# Reshaping a minibinder against a plasmid maintenance system killer

The target is the plasmid maintenance system killer from Bdellovibrionales.

Target sequence: MIKDFSNKLASDLYHKGSCKGLPRQYWLRAIHLLEVMDAVESFEELKRQGFPPSVRLHPLAGKRKGEWAIDIHKISGWRITFRFEQSEFVDVKVEDYH

Starting binder sequence: MNEKEKEFFKMYKEMKEEVVKIIEKNGKKGSRKEVMRALSRFISKFDKMGPSEEEEEIFMKLMARLIAEVEEEIEKLEKKLKKKKQ

Backbone model:
């Protein structure tokens, strides 16, 4: 389950089906990933999703330690980041990692 | 065209048909969110086909085109409503 979003881009994608800032070709994958995150009952269930190689789930390091990322499109650098706390996904946001 | 490309175009047609069904059922109110959610469920189907990196790039271009067509269709419906109220 998703508890909250930490940027407008992710919130608008999930609640409105549109956003500013993410190229349109990535919208459906981003929405799909957000819906999967909201539907799963545990982080282990998310890890068991059969995502293609371009959609990689991995922890962040350094200043972002404690956060996780799942790629929307590996080559472009677009990804969803979040924390997993108290059985929920928190601080969910969409960002460009370049 | 190879077999996977044929499957991708078939899926694209199914996605367009789903858009039409949703718009016809719901009218204009709330259609964008519902359309995008319904279309996003096809991503799971696409992923299970085991697409290559090249196939993913092709699919994403089709998705951008499809979304543009959806936005155009919603705009057409909004214009018809505006004229009807005049």
């Amino acid at each position: 389950m998703i508890k909250d979003f930490s940027n407008k881009l992710a919130s608008d994608l999930y609640h409105k089906g549109s956003c500013k800032g993410l190229p349109r070709q990535y919208w459906l994958r981003a929405i799909h990933l957000l819906e999967v995150m909201d539907a799963v009952e545990s982080f282990e269930e998310l890890k068991r999703q059969g995502f293609p190689p371009s959609v990689r789930l991995h922890p962040l390091a350094g200043k972002r330690k404690g956060e996780w990322a799942i790629d929307i499109h590996k080559i472009s650098g677009w990804r969803i980041t979040f924390r997993f706390e108290q059985s929920e996904f928190v601080d969910v946001k969409v960002e460009d990692y370049h | 065209m190879n077999e996977k490309e044929k499957e991708f175009f078939k899926m694209y047609k199914e996605m367009k048909e789903e858009v039409v069904k949703i718009i016809e059922k719901n009218g204009k109110k709330g259609s964008r969110k519902e359309v995008m959610r319904a279309l996003s469920r096809f991503i799971s189907k696409f992923d299970k086909m085991g697409p290559s990196e090249e196939e993913e790039e092709i699919f994403m271009k089709l998705m951008a085109r499809l979304i543009a067509e959806v936005e155009e269709e919603i705009e057409k419906l909004e214009k018809k409503l505006k004229k009807k109220k005049q």

All structures and outcomes here are computed predictions, and none has been checked by experiment.

## Arginine at 33, alanine at 40

What happens when the binder takes arginine in place of Lys33 and alanine in place of Ser40? The candidate comes out ahead in the prediction and becomes the working design.

Like lysine, Arg33 rests against the target's His15 and Lys16, but it adds hydrogen bonds to the backbone of Tyr14 and His15. Ala40 gives up serine's hydrogen bond to target Glu35 and stays nestled among Leu28, Ile31 and His32, a partly nonpolar spot that may suit a methyl group. Either change could be responsible.

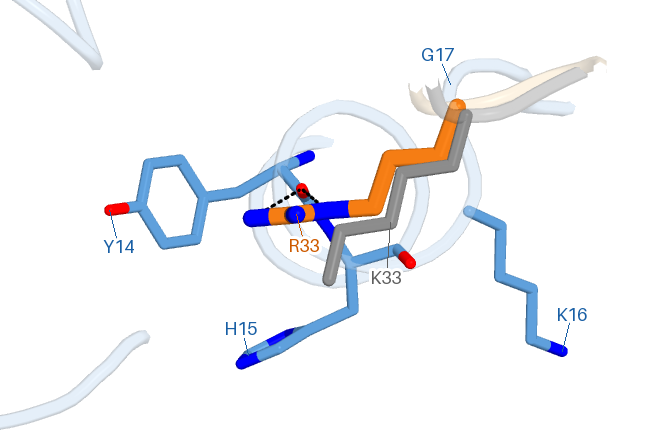
Arginine (orange) in place of Lys33 (gray), with target Tyr14, His15, Lys16 and Gly17 in blue. Here and below, any dashes link polar atoms that lie close in one sampled model; the description keeps to bonds found in a majority of the models.

## Arginine at 56, tyrosine at 60

How does the binder fare with arginine in place of Glu56 and tyrosine in place of Met60? The modelled interaction gets weaker, so neither is kept.

Tyr60 extends methionine's contact with target Gln25 to Tyr26 and His73. However, Glu56 forms a salt bridge with target Arg29, and its replacement sets two positive charges side by side. That repulsion plausibly outweighs the added packing.

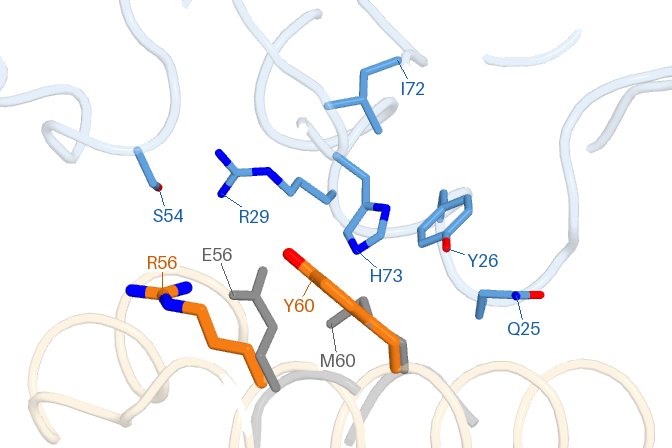
Arginine in place of Glu56 and tyrosine in place of Met60, with target Gln25, Tyr26, Arg29 and His73.

## Phenylalanine at 36, histidine at 57, tyrosine at 68

What comes of phenylalanine in place of Met36, histidine in place of Glu57 and tyrosine in place of Ala68? They are predicted to diminish binding sharply and are dropped.

In the working design, Met36 meets target Gly17 and Ile31, Glu57 hydrogen-bonds to target His73, and Ala68 grazes target Arg24. Rigid rings may fit these sites poorly, but the candidate cannot be placed reliably enough to tell.

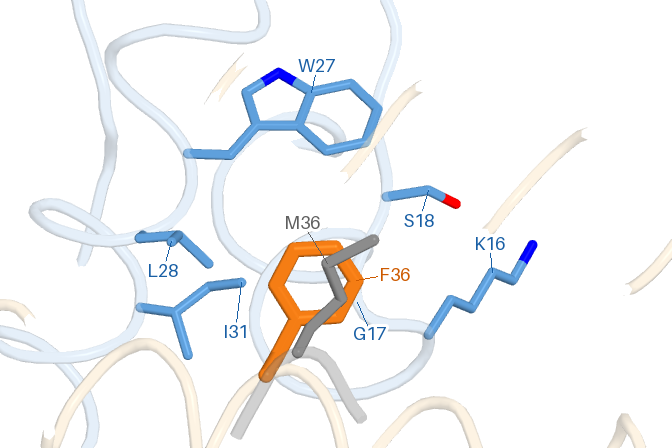
Phenylalanine in place of Met36, overlaid on the earlier pose, with target Gly17, Trp27 and Ile31.

## Histidine at 37, glutamine at 57

Where do histidine in place of Arg37 and glutamine in place of Glu57 leave the binder? It comes out about level in the prediction, and the working design stands.

His37 trades arginine's salt bridge with target Glu35 for a hydrogen bond, leans on Tyr14 and Ile31, and bonds to the Tyr14 backbone. Binder Arg41 takes over the bridge, while Gln57 lets go of target His73. Gains and losses may cancel.

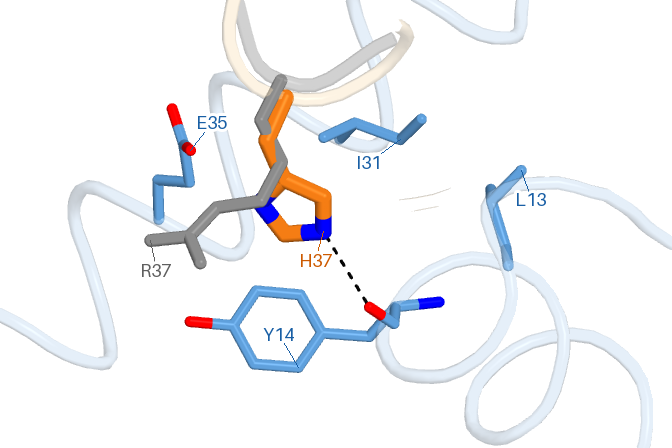
Histidine in place of Arg37, with target Tyr14, Ile31 and Glu35.

## Glutamate at 33, serine at 47, histidine at 67

What follows from glutamate in place of Arg33, serine in place of Asp47 and histidine in place of Ile67? The candidate falls far behind in the prediction and is discarded.

Its placement is uncertain, so only the old contacts offer clues. Glutamate cannot donate Arg33's hydrogen bonds, serine lacks the charge that pairs Asp47 with target Arg29, and histidine brings polarity where Ile67 lies against target Arg24, Trp27 and Leu28.

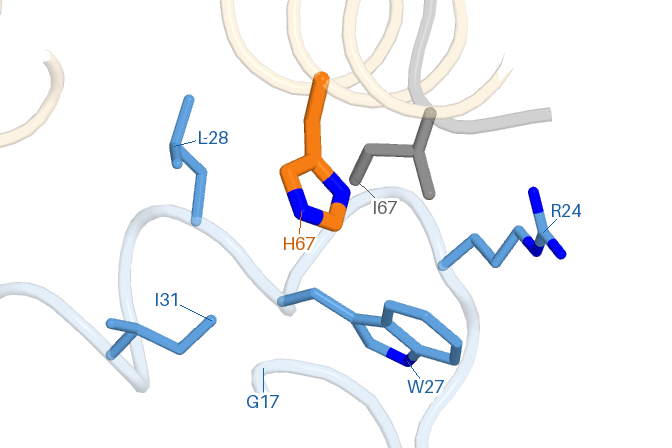
Histidine in place of Ile67, with target Arg24, Trp27 and Leu28.

## Leucine at 40, lysine at 64

What is the effect of leucine in place of Ala40 and lysine in place of Ala64? The modelled interaction gets much weaker, and both alanines stay.

Ala40 already touches target Leu28, Ile31 and His32, and Ala64 touches target Arg24 and Gln25. Longer side chains could push the proteins apart, though no dependable structure emerges to show it.

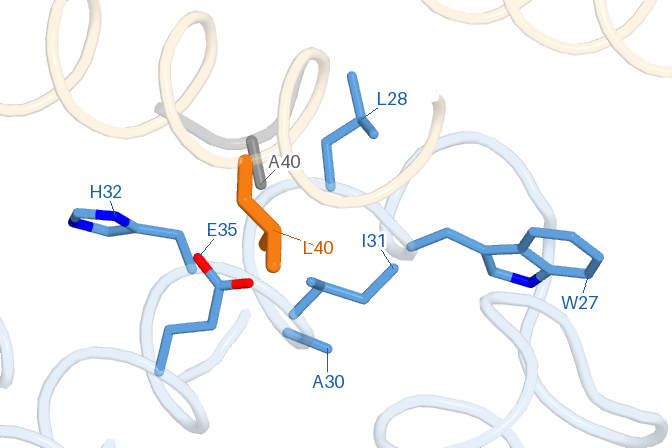
Leucine in place of Ala40, overlaid on the earlier pose, with target Leu28, Ile31 and His32.

## Leucine at 47, isoleucine at 56, glycine at 57

How about leucine in place of Asp47, isoleucine in place of Glu56 and glycine in place of Glu57? Predicted binding drops steeply, and the changes are set aside.

The candidate finds no convincing position on the target. It lacks the acids that pair with target Arg29 and hydrogen-bond to His73, a likely cost, and glycine may also loosen the helix.

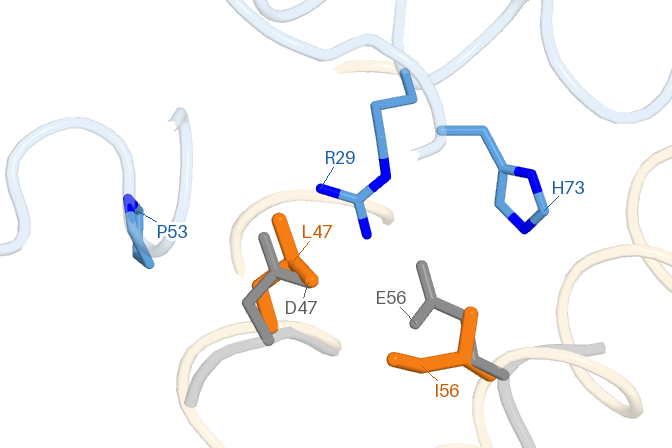
Leucine in place of Asp47 and isoleucine in place of Glu56, overlaid on the earlier pose, with target Arg29 and His73.

## Asparagine at 37, alanine at 56

What do asparagine in place of Arg37 and alanine in place of Glu56 do? They are predicted to diminish binding greatly and go no further.

The old residues form salt bridges with target Glu35 and Arg29, respectively. The new contacts are unclear, but these short, neutral side chains probably surrender both bridges with little packing in return.

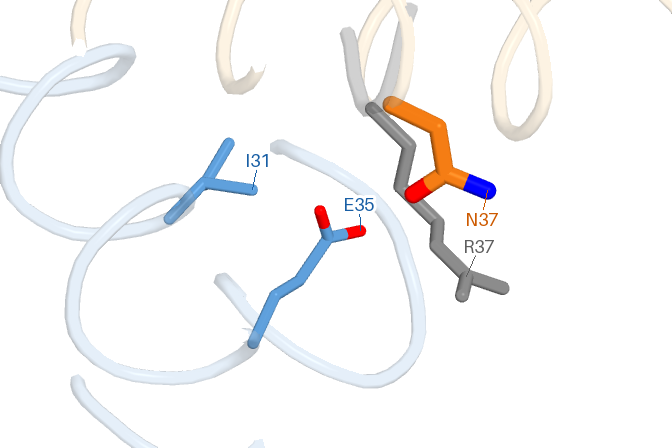
Asparagine in place of Arg37, overlaid on the earlier pose, with target Ile31 and Glu35.

## Isoleucine at 57, leucine at 60

How does a candidate with isoleucine in place of Glu57 and leucine in place of Met60 compare? It comes out behind in the prediction and is not adopted.

Leu60 reaches target Tyr26 and His73 as well as Gln25, but Ile57 loses the hydrogen bond to His73. Binder Glu56 also parts from target Arg29, and binder Ala64 from target Arg24. These losses may exceed the gain.

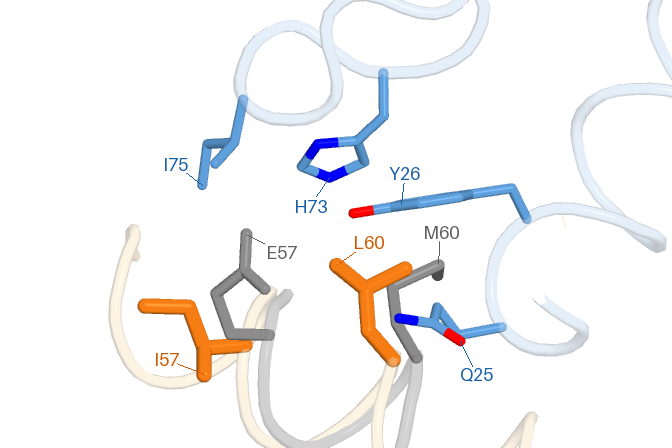
Isoleucine in place of Glu57 and leucine in place of Met60, with target Gln25, Tyr26 and His73.

## Lysine at 32, histidine at 33, arginine at 57

What results from lysine in place of Arg32, histidine in place of Arg33 and arginine in place of Glu57? The modelled interaction gets far weaker, leaving the working design unchanged.

No trustworthy arrangement emerges. Arg32's contact with target Gly17 may be disturbed, histidine may fall short of the backbone that Arg33 reaches, and a reversed charge may not suit target His73.

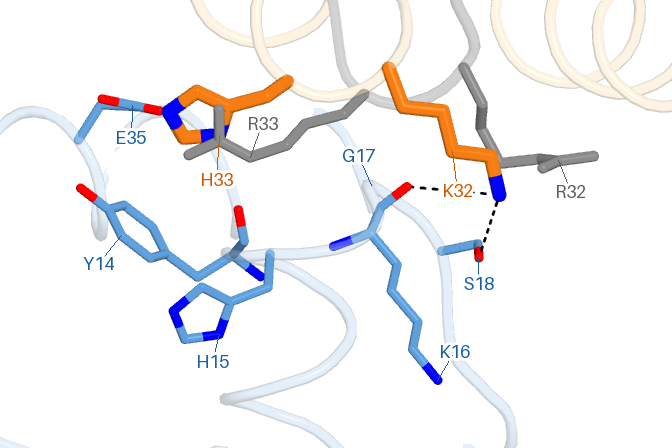
Lysine in place of Arg32 and histidine in place of Arg33, with target Tyr14 through Ser18.

## Proline at 44, leucine at 60

What if the binder carries proline in place of Ser44 and leucine in place of Met60? The pair is predicted to boost binding and joins the working design.

Serine only brushes target His32, whereas proline's ring sits against it, which may offset the strain proline usually puts on a helix. Leu60 adds target Tyr26 to the Gln25 contact. Yet binder Glu56, Glu57 and Ala64 lose their links to target Arg29, His73 and Arg24, respectively, so contacts explain the gain only partly.

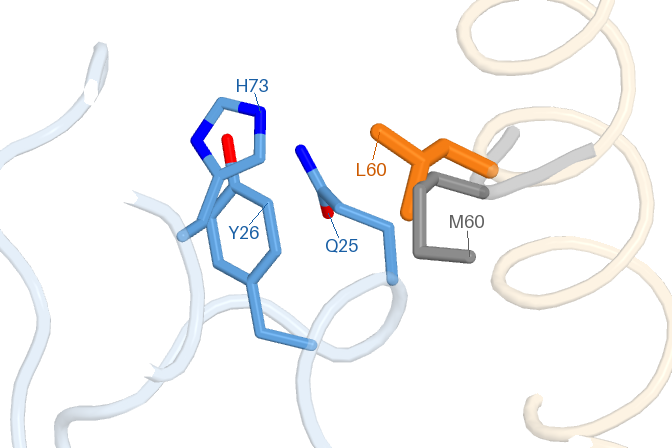
Leucine in place of Met60, with target Gln25, Tyr26 and His73.

## Isoleucine at 32, leucine at 56

How do isoleucine in place of Arg32 and leucine in place of Glu56 perform? Predicted binding hardly moves, and neither is retained.

Ile32 leaves target Gly17 and skims Lys16. Glu56 is now only marginally near target Arg29, so replacing it may cost little. Small gains may compensate: binder Arg33 covers target Gly17, and binder Glu57 and Leu60 engage target His73.

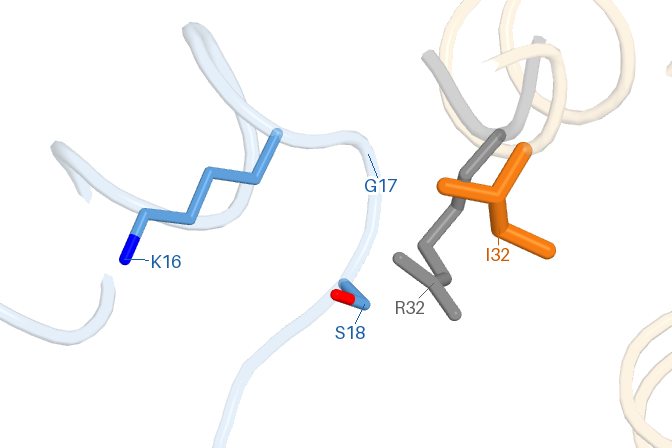
Isoleucine in place of Arg32, with target Lys16, Gly17 and Ser18.

## Leucine at 36 and 43

What happens with leucine in place of both Met36 and Ile43? This candidate comes out behind in the prediction and is dropped.

Leu36 keeps methionine's contacts with target Gly17 and Trp27 and adds Leu28 and Ile31. Leu43 touches target Leu28, Arg29 and His32, just as isoleucine does, and hydrogen bonds appear elsewhere. The contacts do not account for the decline.

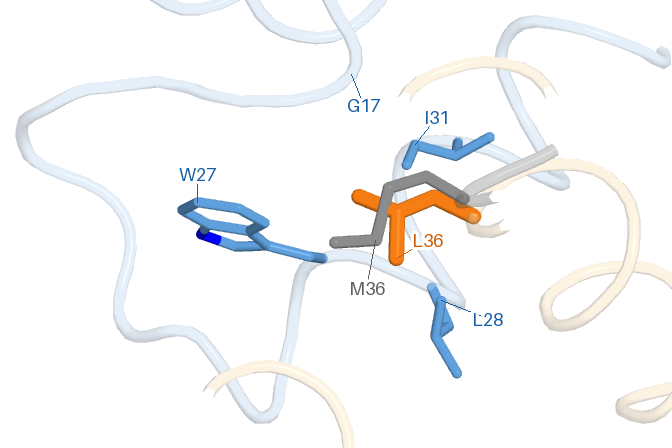
Leucine in place of Met36, with target Gly17, Trp27, Leu28 and Ile31.

## Glutamine at 41, tryptophan at 43

Where do glutamine in place of Arg41 and tryptophan in place of Ile43 lead? The modelled interaction becomes much weaker, so both are rejected.

The binder sits differently on the target. Gln41 loses the salt bridge to target Glu35, while Trp43 leaves target Leu28 and reaches Leu33, Val36 and Pro52. The large ring may not fit isoleucine's space, and the missing bridge may ease the shift.

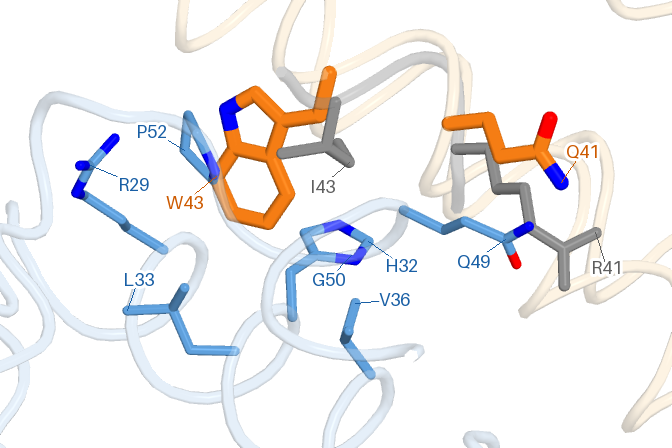
Glutamine in place of Arg41 and tryptophan in place of Ile43, binders superimposed, with target Arg29, His32, Gln49 and Pro52.

## Glycine at 56, isoleucine at 60

What do glycine in place of Glu56 and isoleucine in place of Leu60 bring? They are predicted to diminish binding and are left out.

Contacts say little: Ile60 still meets target Gln25 and Tyr26, Gly56 loses only a faint touch on target Arg29, and Glu57 regains target His73. Both newcomers favor helices less than their predecessors, which may matter here.

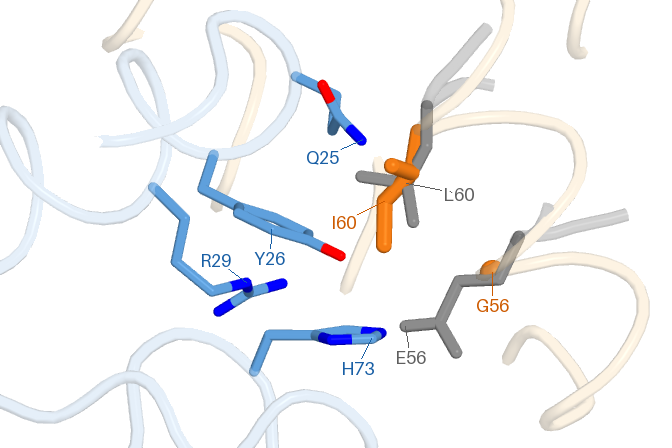
Glycine in place of Glu56 and isoleucine in place of Leu60, with target Gln25, Tyr26 and Arg29.

## Phenylalanine at 37, glycine at 64, glutamine at 71

How does the binder respond to phenylalanine in place of Arg37, glycine in place of Ala64 and glutamine in place of Glu71? The modelled interaction gets stronger, and all three are carried forward.

Phe37 spreads across target Tyr14, Ile31 and Glu35. Losing arginine's salt bridge may be affordable because binder Arg41 still pairs with Glu35. Gly64 eases off target Gln25, and Gln71 holds target Arg24 by a hydrogen bond instead of a salt bridge. Binder Glu56 regains its bridge to target Arg29 and binder Ala68 settles against Arg24, although binder Met63 leaves target Leu28. No single change can be credited.

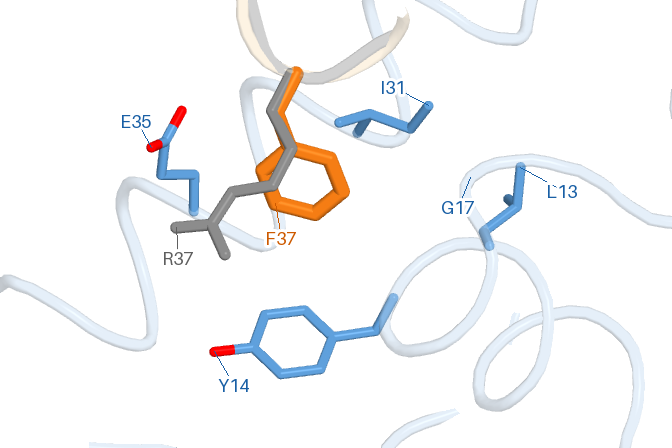
Phenylalanine in place of Arg37, with target Tyr14, Ile31 and Glu35.

## Leucine at 43, aspartate at 56

What comes of leucine in place of Ile43 and aspartate in place of Glu56? The candidate lands far behind in the prediction and is not kept.

Its position on the target is unresolved. Leucine's different branching may fit poorly against target Leu28, Arg29 and His32, and aspartate may be too short to preserve Glu56's salt bridge with Arg29.

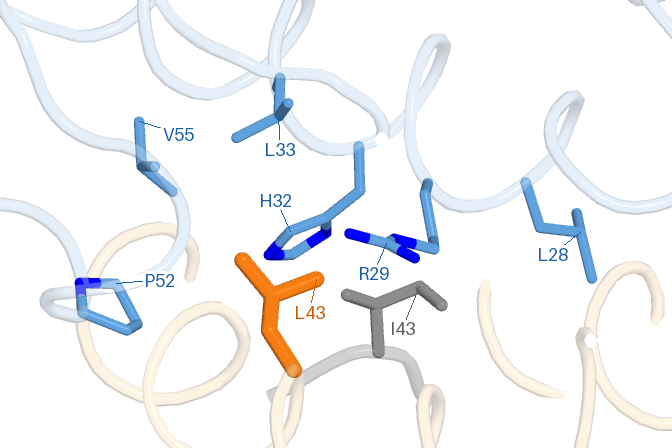
Leucine in place of Ile43, with target Leu28, Arg29 and His32.

## The resulting design and what the target wants

The best design comes out far ahead of the start in the prediction, with a confidently modelled interface. Its new residues are Arg33, Phe37, Ala40, Pro44, Leu60, Gly64 and Gln71.

Final binder sequence: MNEKEKEFFKMYKEMKEEVVKIIEKNGKKGSRREVMFALARFIPKFDKMGPSEEEEEIFLKLMGRLIAEVQEEIEKLEKKLKKKKQ

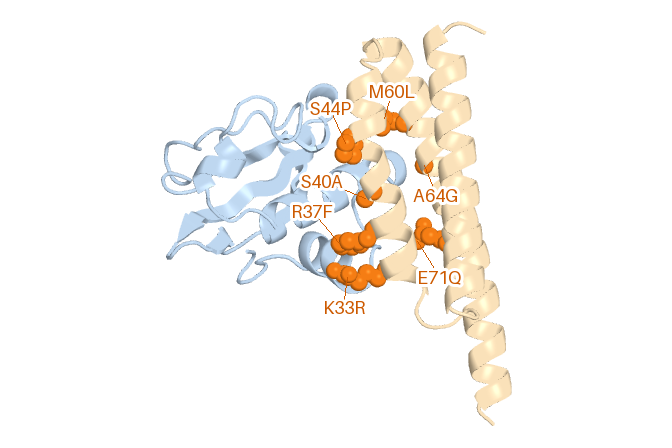
The final complex, with the target pale blue, the binder pale orange and the changed side chains as orange spheres.

The predictions favor two binder helices that cover the target's helical surface around Trp27, Leu28, Ile31 and His32 with well-fitted nonpolar side chains: Leu39, a small Ala40, and branched Ile43 and Ile67. Around these, they favor a design with an aromatic ring at 37, proline at 44 and leucine at 60, though each arrives alongside other changes.

At the edges, the predictions favor complementary polar groups: arginine at 33 for the backbone of target Tyr14, a positive charge at 41 for target Glu35, acids at 47 and 56 for target Arg29, and a hydrogen-bonding partner at 71 for target Arg24. They disfavor candidates that add bulk at 40, reshape 36 or 43, put a positive charge beside target Arg29, or strip away several polar contacts with nothing in return.